The starting design was an 83-residue minibinder of four helices, set against a DUF4426 domain-containing protein from a Chthoniobacterales bacterium. All structures and binding effects described here were computed, and none is an experimental finding.

Target sequence: MKTQMISAGSALLFVATGLAAWLPAPGMADPSASPAPTAAKLVIEPSSSRLAGGTAKLAVNPLSRSGSNYVGDYRIKVIPYFFKNENGRLIIEVSEPKLQQMLEGGVTSFVGEAKANHSDLKHKITARATPAGRKSGALTFTVATDNGPLVFNTSYKIVPQ

Starting binder sequence: SKLRNKLVKLFPEAEKKYPGFSRLLEKMIDEEDPDFMKEIRETKKKYKEYVEKGDDEGLIKYLEKVIEKLVKKYSKELEEILN

Predicted complex (target, then binder):
Amino acid sequence: MKTQMISAGSALLFVATGLAAWLPAPGMADPSASPAPTAAKLVIEPSSSRLAGGTAKLAVNPLSRSGSNYVGDYRIKVIPYFFKNENGRLIIEVSEPKLQQMLEGGVTSFVGEAKANHSDLKHKITARATPAGRKSGALTFTVATDNGPLVFNTSYKIVPQ
Amino acid sequence: SKLRNKLVKLFPEAEKKYPGFSRLLEKMIDEEDPDFMKEIRETKKKYKEYVEKGDDEGLIKYLEKVIEKLVKKYSKELEEILN
């Protein structure tokens, strides 16, 4: 019997759901945890950090949720040491449990990495979110550098796409 | 470090000699002026070279030359900042 098209008409109507009895249980219904649509972006407000003889200014484009990470572009301007200016890719690891902790008002710590576009330079990131609302709060954002940590006291928002 | 101490003095002295220099730097960086961005890239390359050689005095002299070059090249913009 070439045609196992049992009840093709019926199968077609309920194939998305009705063939569960034929195939292994859809225990593999969703191996990837997609972020909630309401948490698609992490916005970090621009901020500054003082250093000897100057100021480091951080700007981060809205970070997009990708798996358990928030990912996007950053820029650091160092005045007057303009030759230390940097831009690159930022990855912040915020697991689903940590994201839920933040959304529920819990102080949350997480880590990340900043990778400069035009060098092999990478910076370890540590961050601590102190929620002030459901989807916003204070953020201490620390960038490890060869000259010591740059600490940025800023704020965050979690927004939909 | 010794280099950091020299760097900390360099730009305050430049600001005294050329009032508005730090504002000029910020303006040109924010505008992403193509010629200025080229100067930043060249300066970053030279900075790395001097640091790798351990030539702190050469680096400071080079940076002084870069400051003078930028002031000369962008004198109109600097004047606009002050007026």

The binder sat around a hydrophobic stretch of the target, Pro80-Tyr81-Phe82-Phe83. Binder Phe11, on helix 1, lay against this whole stretch, while binder Leu25, Ile40, Thr43, Lys44, Tyr47, Leu63, Val66 and Leu70 surrounded target Phe82 and Phe83. On helix 2, Glu26 and Asp30 formed salt bridges with target Lys57 and Lys77, respectively. On helix 3, Lys44 hydrogen-bonded to the backbone of target Asn85, and Tyr47 to target Lys84.

Each round was made from, and compared with, the best design so far, called the parent. Residues belong to the binder unless marked as the target's.

## Round 1: Helices 1, 2 and 4

In the p.Arg4Lys/p.Phe11Trp/p.Leu25Val/p.Leu70Val variant, predicted recognition of the target was far poorer. No reliable pose emerged, leaving only the parent's contacts to reason from. Tryptophan may have crowded the space where Phe11 met target Pro80 through Phe83, while the shorter valines may have withdrawn packing from target Phe82. Arg4 had only grazed target Asn147. The effects could not be separated, and the starting design remained the parent.

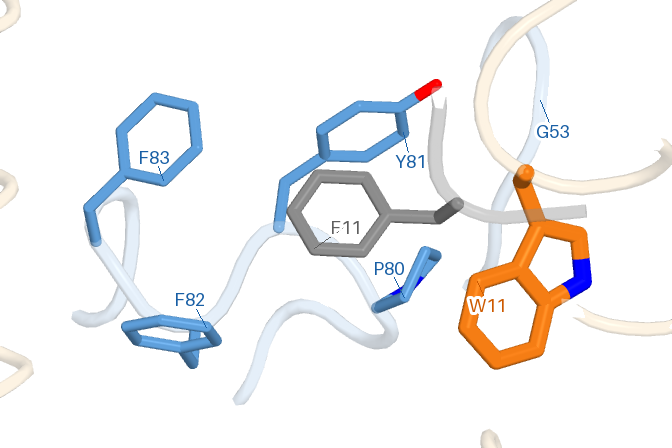
The p.Phe11Trp site, with the old side chain in gray, the new one in orange, and target Gly53 and Pro80 through Phe83 in blue. Dashes in these pictures mark polar contacts in a single prediction; only those that persist from model to model count as bonds in the text.

## Round 2: Glycine at position 22

With p.Ser22Gly in place, predicted binding stayed about level. Ser22, on helix 2, had brushed target Ile79 and Pro80, and glycine made no lasting contact. The serine hydroxyl apparently contributed little. The substitution was not kept.

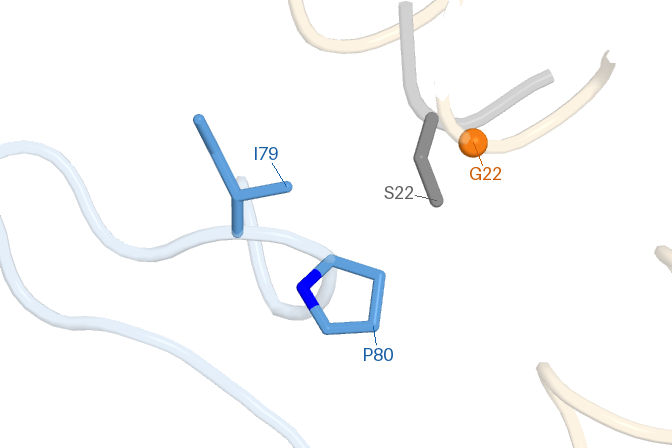
The p.Ser22Gly site beside target Ile79 and Pro80.

## Round 3: Positions 4 and 22

Variant p.Arg4Leu/p.Ser22Asp had much lower computed affinity than the parent and was dropped. It could not be placed on the target with confidence. Both original residues had made only marginal contact, so the contacts did not explain a loss this large. One possibility is that aspartate put a poorly solvated charge beside the nonpolar target Ile79 and Pro80.

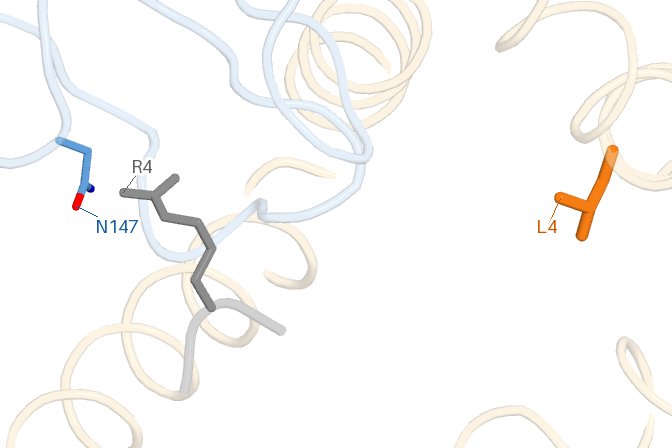
The p.Arg4Leu site near target Asn147, with the variant laid onto the parent's pose.

## Round 4: Three leucines and Glu26

In the p.Leu7Ala/p.Glu26Arg/p.Leu63Val/p.Leu70Glu variant, modelled recognition was far poorer, and the parent stood. No dependable pose was found. Arginine would have faced target Lys57 with a like charge where Glu26 had made a salt bridge, and Glu70 would have brought charge into the packing around target Phe82. Leu63 had packed against target Phe83 and Leu7 had skimmed it, so shortening them may have added to the cost.

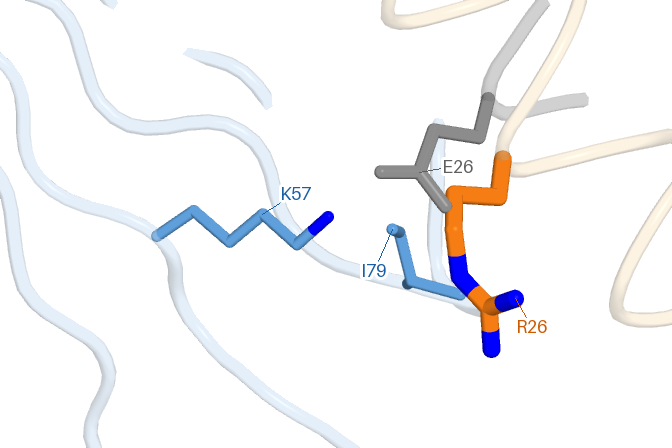
The p.Glu26Arg site with target Lys57 and Ile79.

## Round 5: Asparagine at position 22

With p.Ser22Asn in place, predicted binding rose, and the variant became the parent. Like serine, asparagine touched target Ile79 and Pro80 only lightly, so local contacts did not explain the gain. Elsewhere, Lys44 acquired a hydrogen bond to the backbone of target Phe83, which suggested a subtle change in seating. Asparagine is close to aspartate in size but neutral, and may be easier to accommodate at this nonpolar edge.

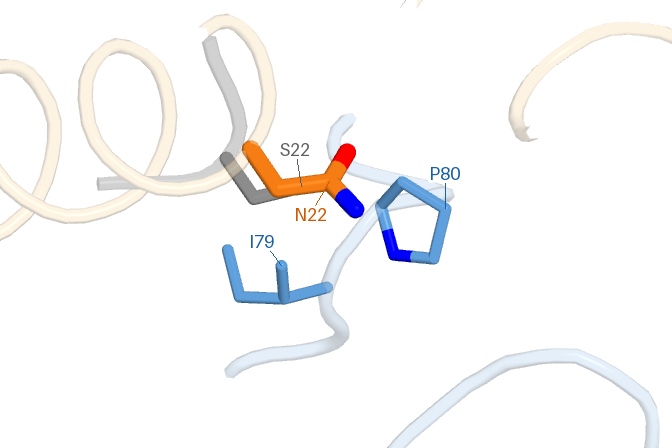
The p.Ser22Asn site beside target Ile79 and Pro80.

## Round 6: Positions 4 and 29

For p.Arg4Gln/p.Ile29Arg, expected affinity was far below the parent's, and neither substitution was kept. The variant had no trustworthy pose. In the parent, Arg4 made no stable contact, whereas Ile29, on helix 2, rested against target Lys77. A long, positive side chain beside that lysine was the likelier cause, although it was not tested alone.

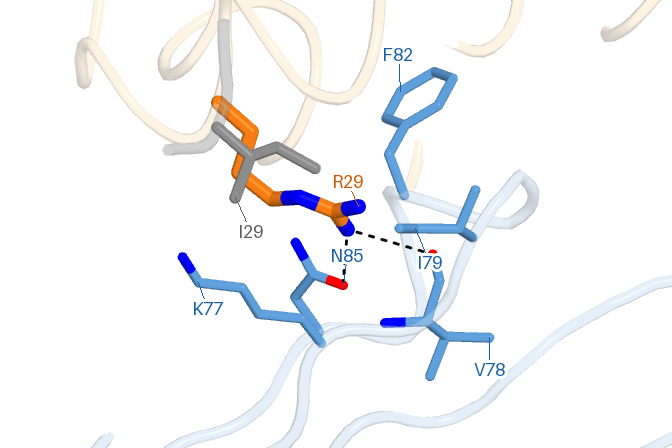
The p.Ile29Arg site among target Lys77, Val78, Ile79, Phe82 and Asn85.

## Round 7: Three glutamates and a phenylalanine

In the p.Arg4Glu/p.Met37Glu/p.Asp56Glu/p.Leu70Phe variant, predicted recognition was essentially unchanged. Glu4 gained a hydrogen bond to target Asn147, while Tyr47 lost its bond to target Lys84. Positions 37 and 56 stayed clear of the target. Phe70, on helix 4, packed against target Phe82 as leucine had, suggesting room for a larger hydrophobic side chain. The parent was retained.

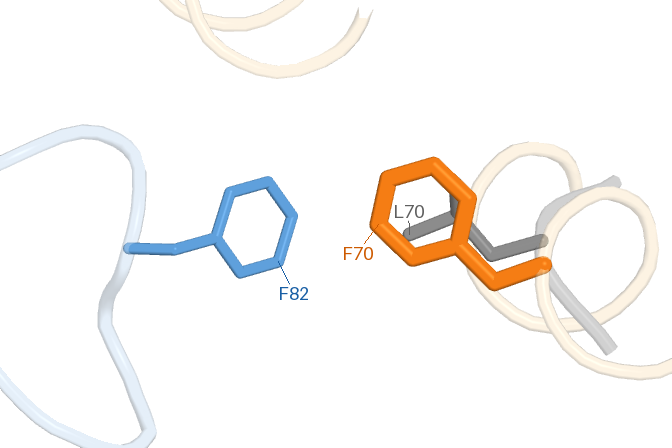
The p.Leu70Phe site against target Phe82.

## Round 8: Two sites on helix 1

With p.Arg4Met/p.Phe11Val in place, computed binding fell sharply, and the pair was discarded. No confident placement was obtained. Valine is short, β-branched and less suited to a helix, and it probably could not span target Pro80 through Phe83 as the Phe11 ring had. Arg4 had no regular contact to lose, though this round alone could not assign the cause.

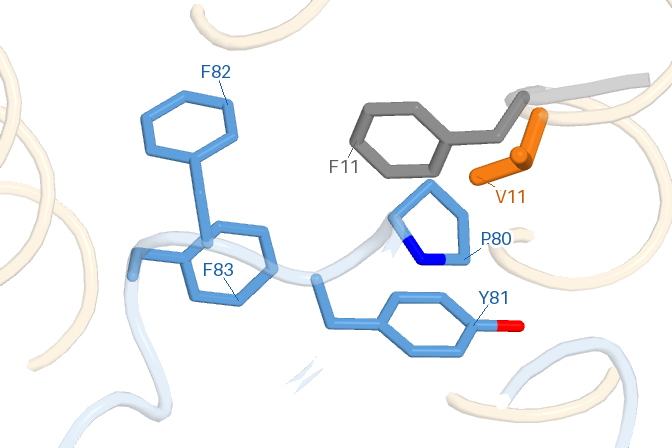
The p.Phe11Val site with target Pro80 through Phe83, the variant laid onto the parent's pose.

## Round 9: Helices 1, 2 and 3

Variant p.Phe11Leu/p.Glu26Met/p.Thr43Ile/p.Tyr47Phe had far lower predicted affinity and was set aside. Its pose was uncertain. The substitutions removed the ring at position 11, the charge that paired with target Lys57 and the hydroxyl that bonded to target Lys84, while adding bulk beside target Phe82 and Phe83. Any of these could have contributed, and greater hydrophobicity apparently did not compensate.

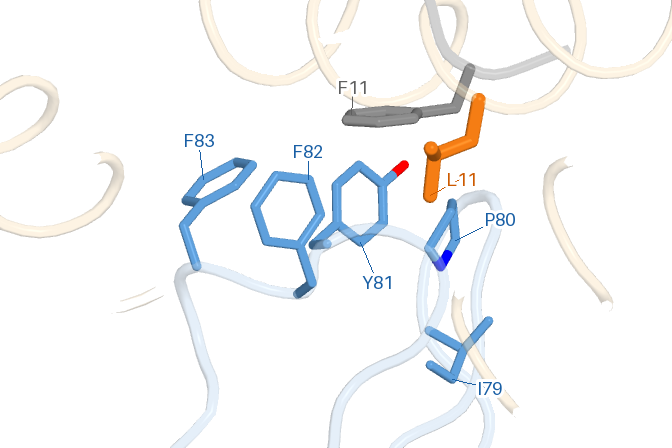
The p.Phe11Leu site with target Ile79 through Phe83, the variant laid onto the parent's pose.

## Round 10: Positions 4 and 40

In the p.Arg4Met/p.Ile40Gln variant, modelled recognition was better, and both substitutions were carried forward. Met4 settled against target Tyr81, a favorable kind of pairing between a thioether and an aromatic ring. Gln40, on helix 3, kept isoleucine's contact with target Phe82 while also packing against and hydrogen-bonding to target Asn85. Phe36 now met target Phe82, and Phe11 no longer did.

Either substitution could have driven the gain. The presence of Met4 here also pointed to p.Phe11Val as the likely liability in round 8.

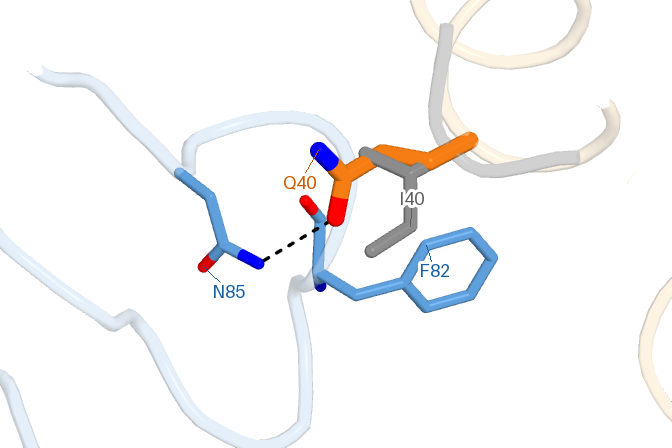
The p.Ile40Gln site with target Phe82 and Asn85.

## Round 11: Valine at position 36

With p.Phe36Val in place, predicted binding fell, so Phe36 stayed. Valine at this helix 3 position no longer reached target Phe82, and Leu70 also lost contact with that ring. The parent's salt bridges from Glu26 to target Lys77 and from Glu32 to target Arg75 disappeared too. Phe36 thus appeared both to cover target Phe82 and to hold other interface residues in position.

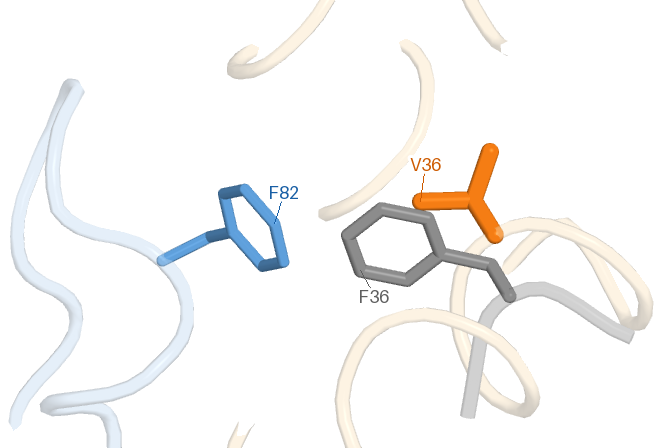
The p.Phe36Val site beside target Phe82.

## Round 12: Positions 1, 7, 32 and 44

For p.Ser1Leu/p.Leu7Met/p.Glu32Asp/p.Lys44His, computed affinity was lower, and the parent was kept. His44 preserved the hydrogen bond to the backbone of target Phe83, but lost lysine's packing on that residue and its bond to the backbone of target Asn85. Met4 left target Tyr81, Asn22 left target Ile79, and Glu26 lost its bridge to target Lys77.

These losses seemed to outweigh the additions: Met7 packed against target Tyr81 and Phe83, Phe11 regained target Phe82, and loop residue Asp32 paired with target Lys77 as well as Arg75. Position 1 remained out of contact.

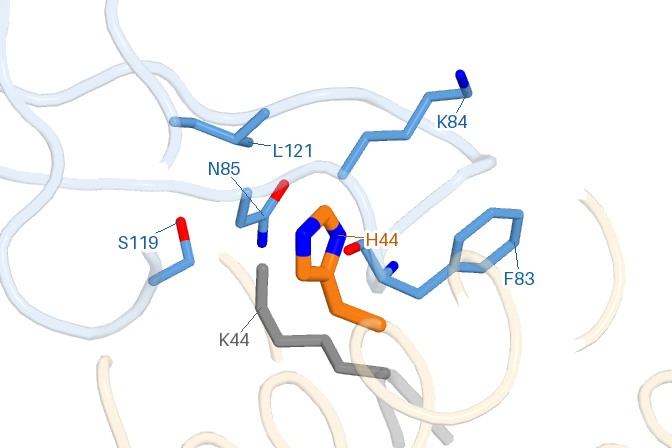
The p.Lys44His site with target Phe83, Lys84, Asn85, Ser119 and Leu121.

## Round 13: Position 29 and helix 3

In the p.Ile29Thr/p.Thr43Met/p.Lys44Asn/p.Tyr47Leu variant, predicted recognition was far poorer, and nothing was carried forward. Thr29 stayed against target Lys77 and bonded to target Asn85, while Met43 and Leu47 maintained packing at the target's phenylalanines. However, Asn44 only grazed target Phe83, and positions 44 and 47 lost their hydrogen bonds.

The binder shifted, bringing Leu7 to target Leu12 and Arg41 to target His118, and separating Met4 from target Tyr81 and Glu26 from target Ile79. Losing the polar anchors on helix 3 may have allowed this movement.

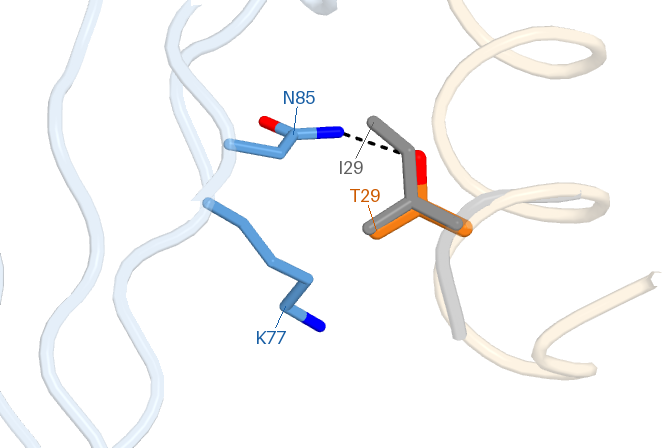
The p.Ile29Thr site with target Lys77 and Asn85, the parent laid onto the new pose.

## Round 14: Positions 5, 12, 29 and 33

With p.Asn5Arg/p.Pro12Gly/p.Ile29Ser/p.Asp33Pro in place, modelled binding rose, and this variant became the parent. Ser29 traded isoleucine's packing against target Lys77 for a hydrogen bond to target Asn85. Val8 gained contact with target Gly53, and Glu26 lost its bridge to target Lys77.

The other substituted positions made no persistent target contact, but removing a proline from helix 1 and adding one to the loop before helix 3 may have adjusted the scaffold. Ser29 could not take sole credit, particularly as Thr29 had bonded to the same residue in round 13.

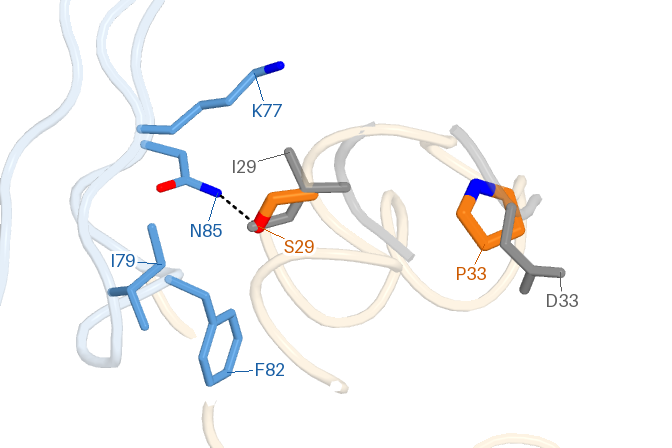
The p.Ile29Ser/p.Asp33Pro sites with target Lys77, Ile79, Phe82 and Asn85.

## Round 15: Positions 43 and 47

Variant p.Thr43Leu/p.Tyr47Lys had an expected affinity similar to the parent's and was not adopted. Leu43 packed against target Phe82 and Phe83 as threonine had. Lys47 still lay along target Phe83, but replaced the hydrogen bond to target Lys84 with a nearby like charge. Leu7 gained target Phe83, while Val66 lost target Phe82. The preserved packing may have mattered more than the change in polar contact.

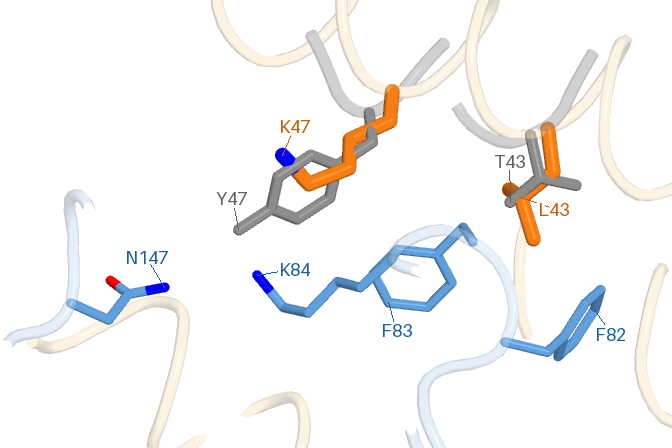
The p.Thr43Leu/p.Tyr47Lys sites with target Phe82, Phe83, Lys84 and Asn147.

## The resulting design

The best design came from round 14 and carried p.Arg4Met/p.Asn5Arg/p.Pro12Gly/p.Ser22Asn/p.Ile29Ser/p.Asp33Pro/p.Ile40Gln. Its predicted binding was far better than the starting design's, and its interface was modelled with confidence.

Final binder sequence: SKLMRKLVKLFGEAEKKYPGFNRLLEKMSDEEPPDFMKEQRETKKKYKEYVEKGDDEGLIKYLEKVIEKLVKKYSKELEEILN

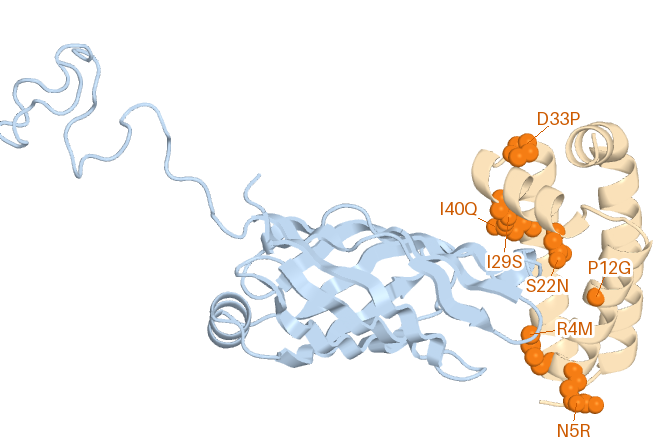
The final complex, with the target in pale blue, the binder in pale orange and side chains that differ from the start as orange spheres.

## What the predictions favored

The predictions favored a close hydrophobic enclosure of target Pro80 through Phe83. Phe11 and Phe36 supplied aromatic surfaces, Met4 and Leu7 covered target Tyr81, and Leu25, Thr43, Tyr47, Leu63, Val66 and Leu70 completed the packing. Phe70 and the Leu43/Lys47 pair were tolerated in the combinations tried, and the Tyr47 hydrogen bond appeared dispensable.

Around that enclosure, they favored neutral Asn22 beside target Ile79, small polar Ser29 and the Gln40 amide at target Asn85, and a long Lys44 reaching the backbone of target Phe83 and Asn85. Acidic Glu26, Asp30 and Glu32 matched target Lys57, Lys77 and Arg75, respectively.

The clearest change to avoid was shrinking Phe36, which was tested alone. Combined substitutions also argued, less directly, against replacing Phe11, shortening Lys44, putting arginine at 26 or 29 opposite the target's lysines, and placing an acid at 22 or 70 beside its nonpolar surface.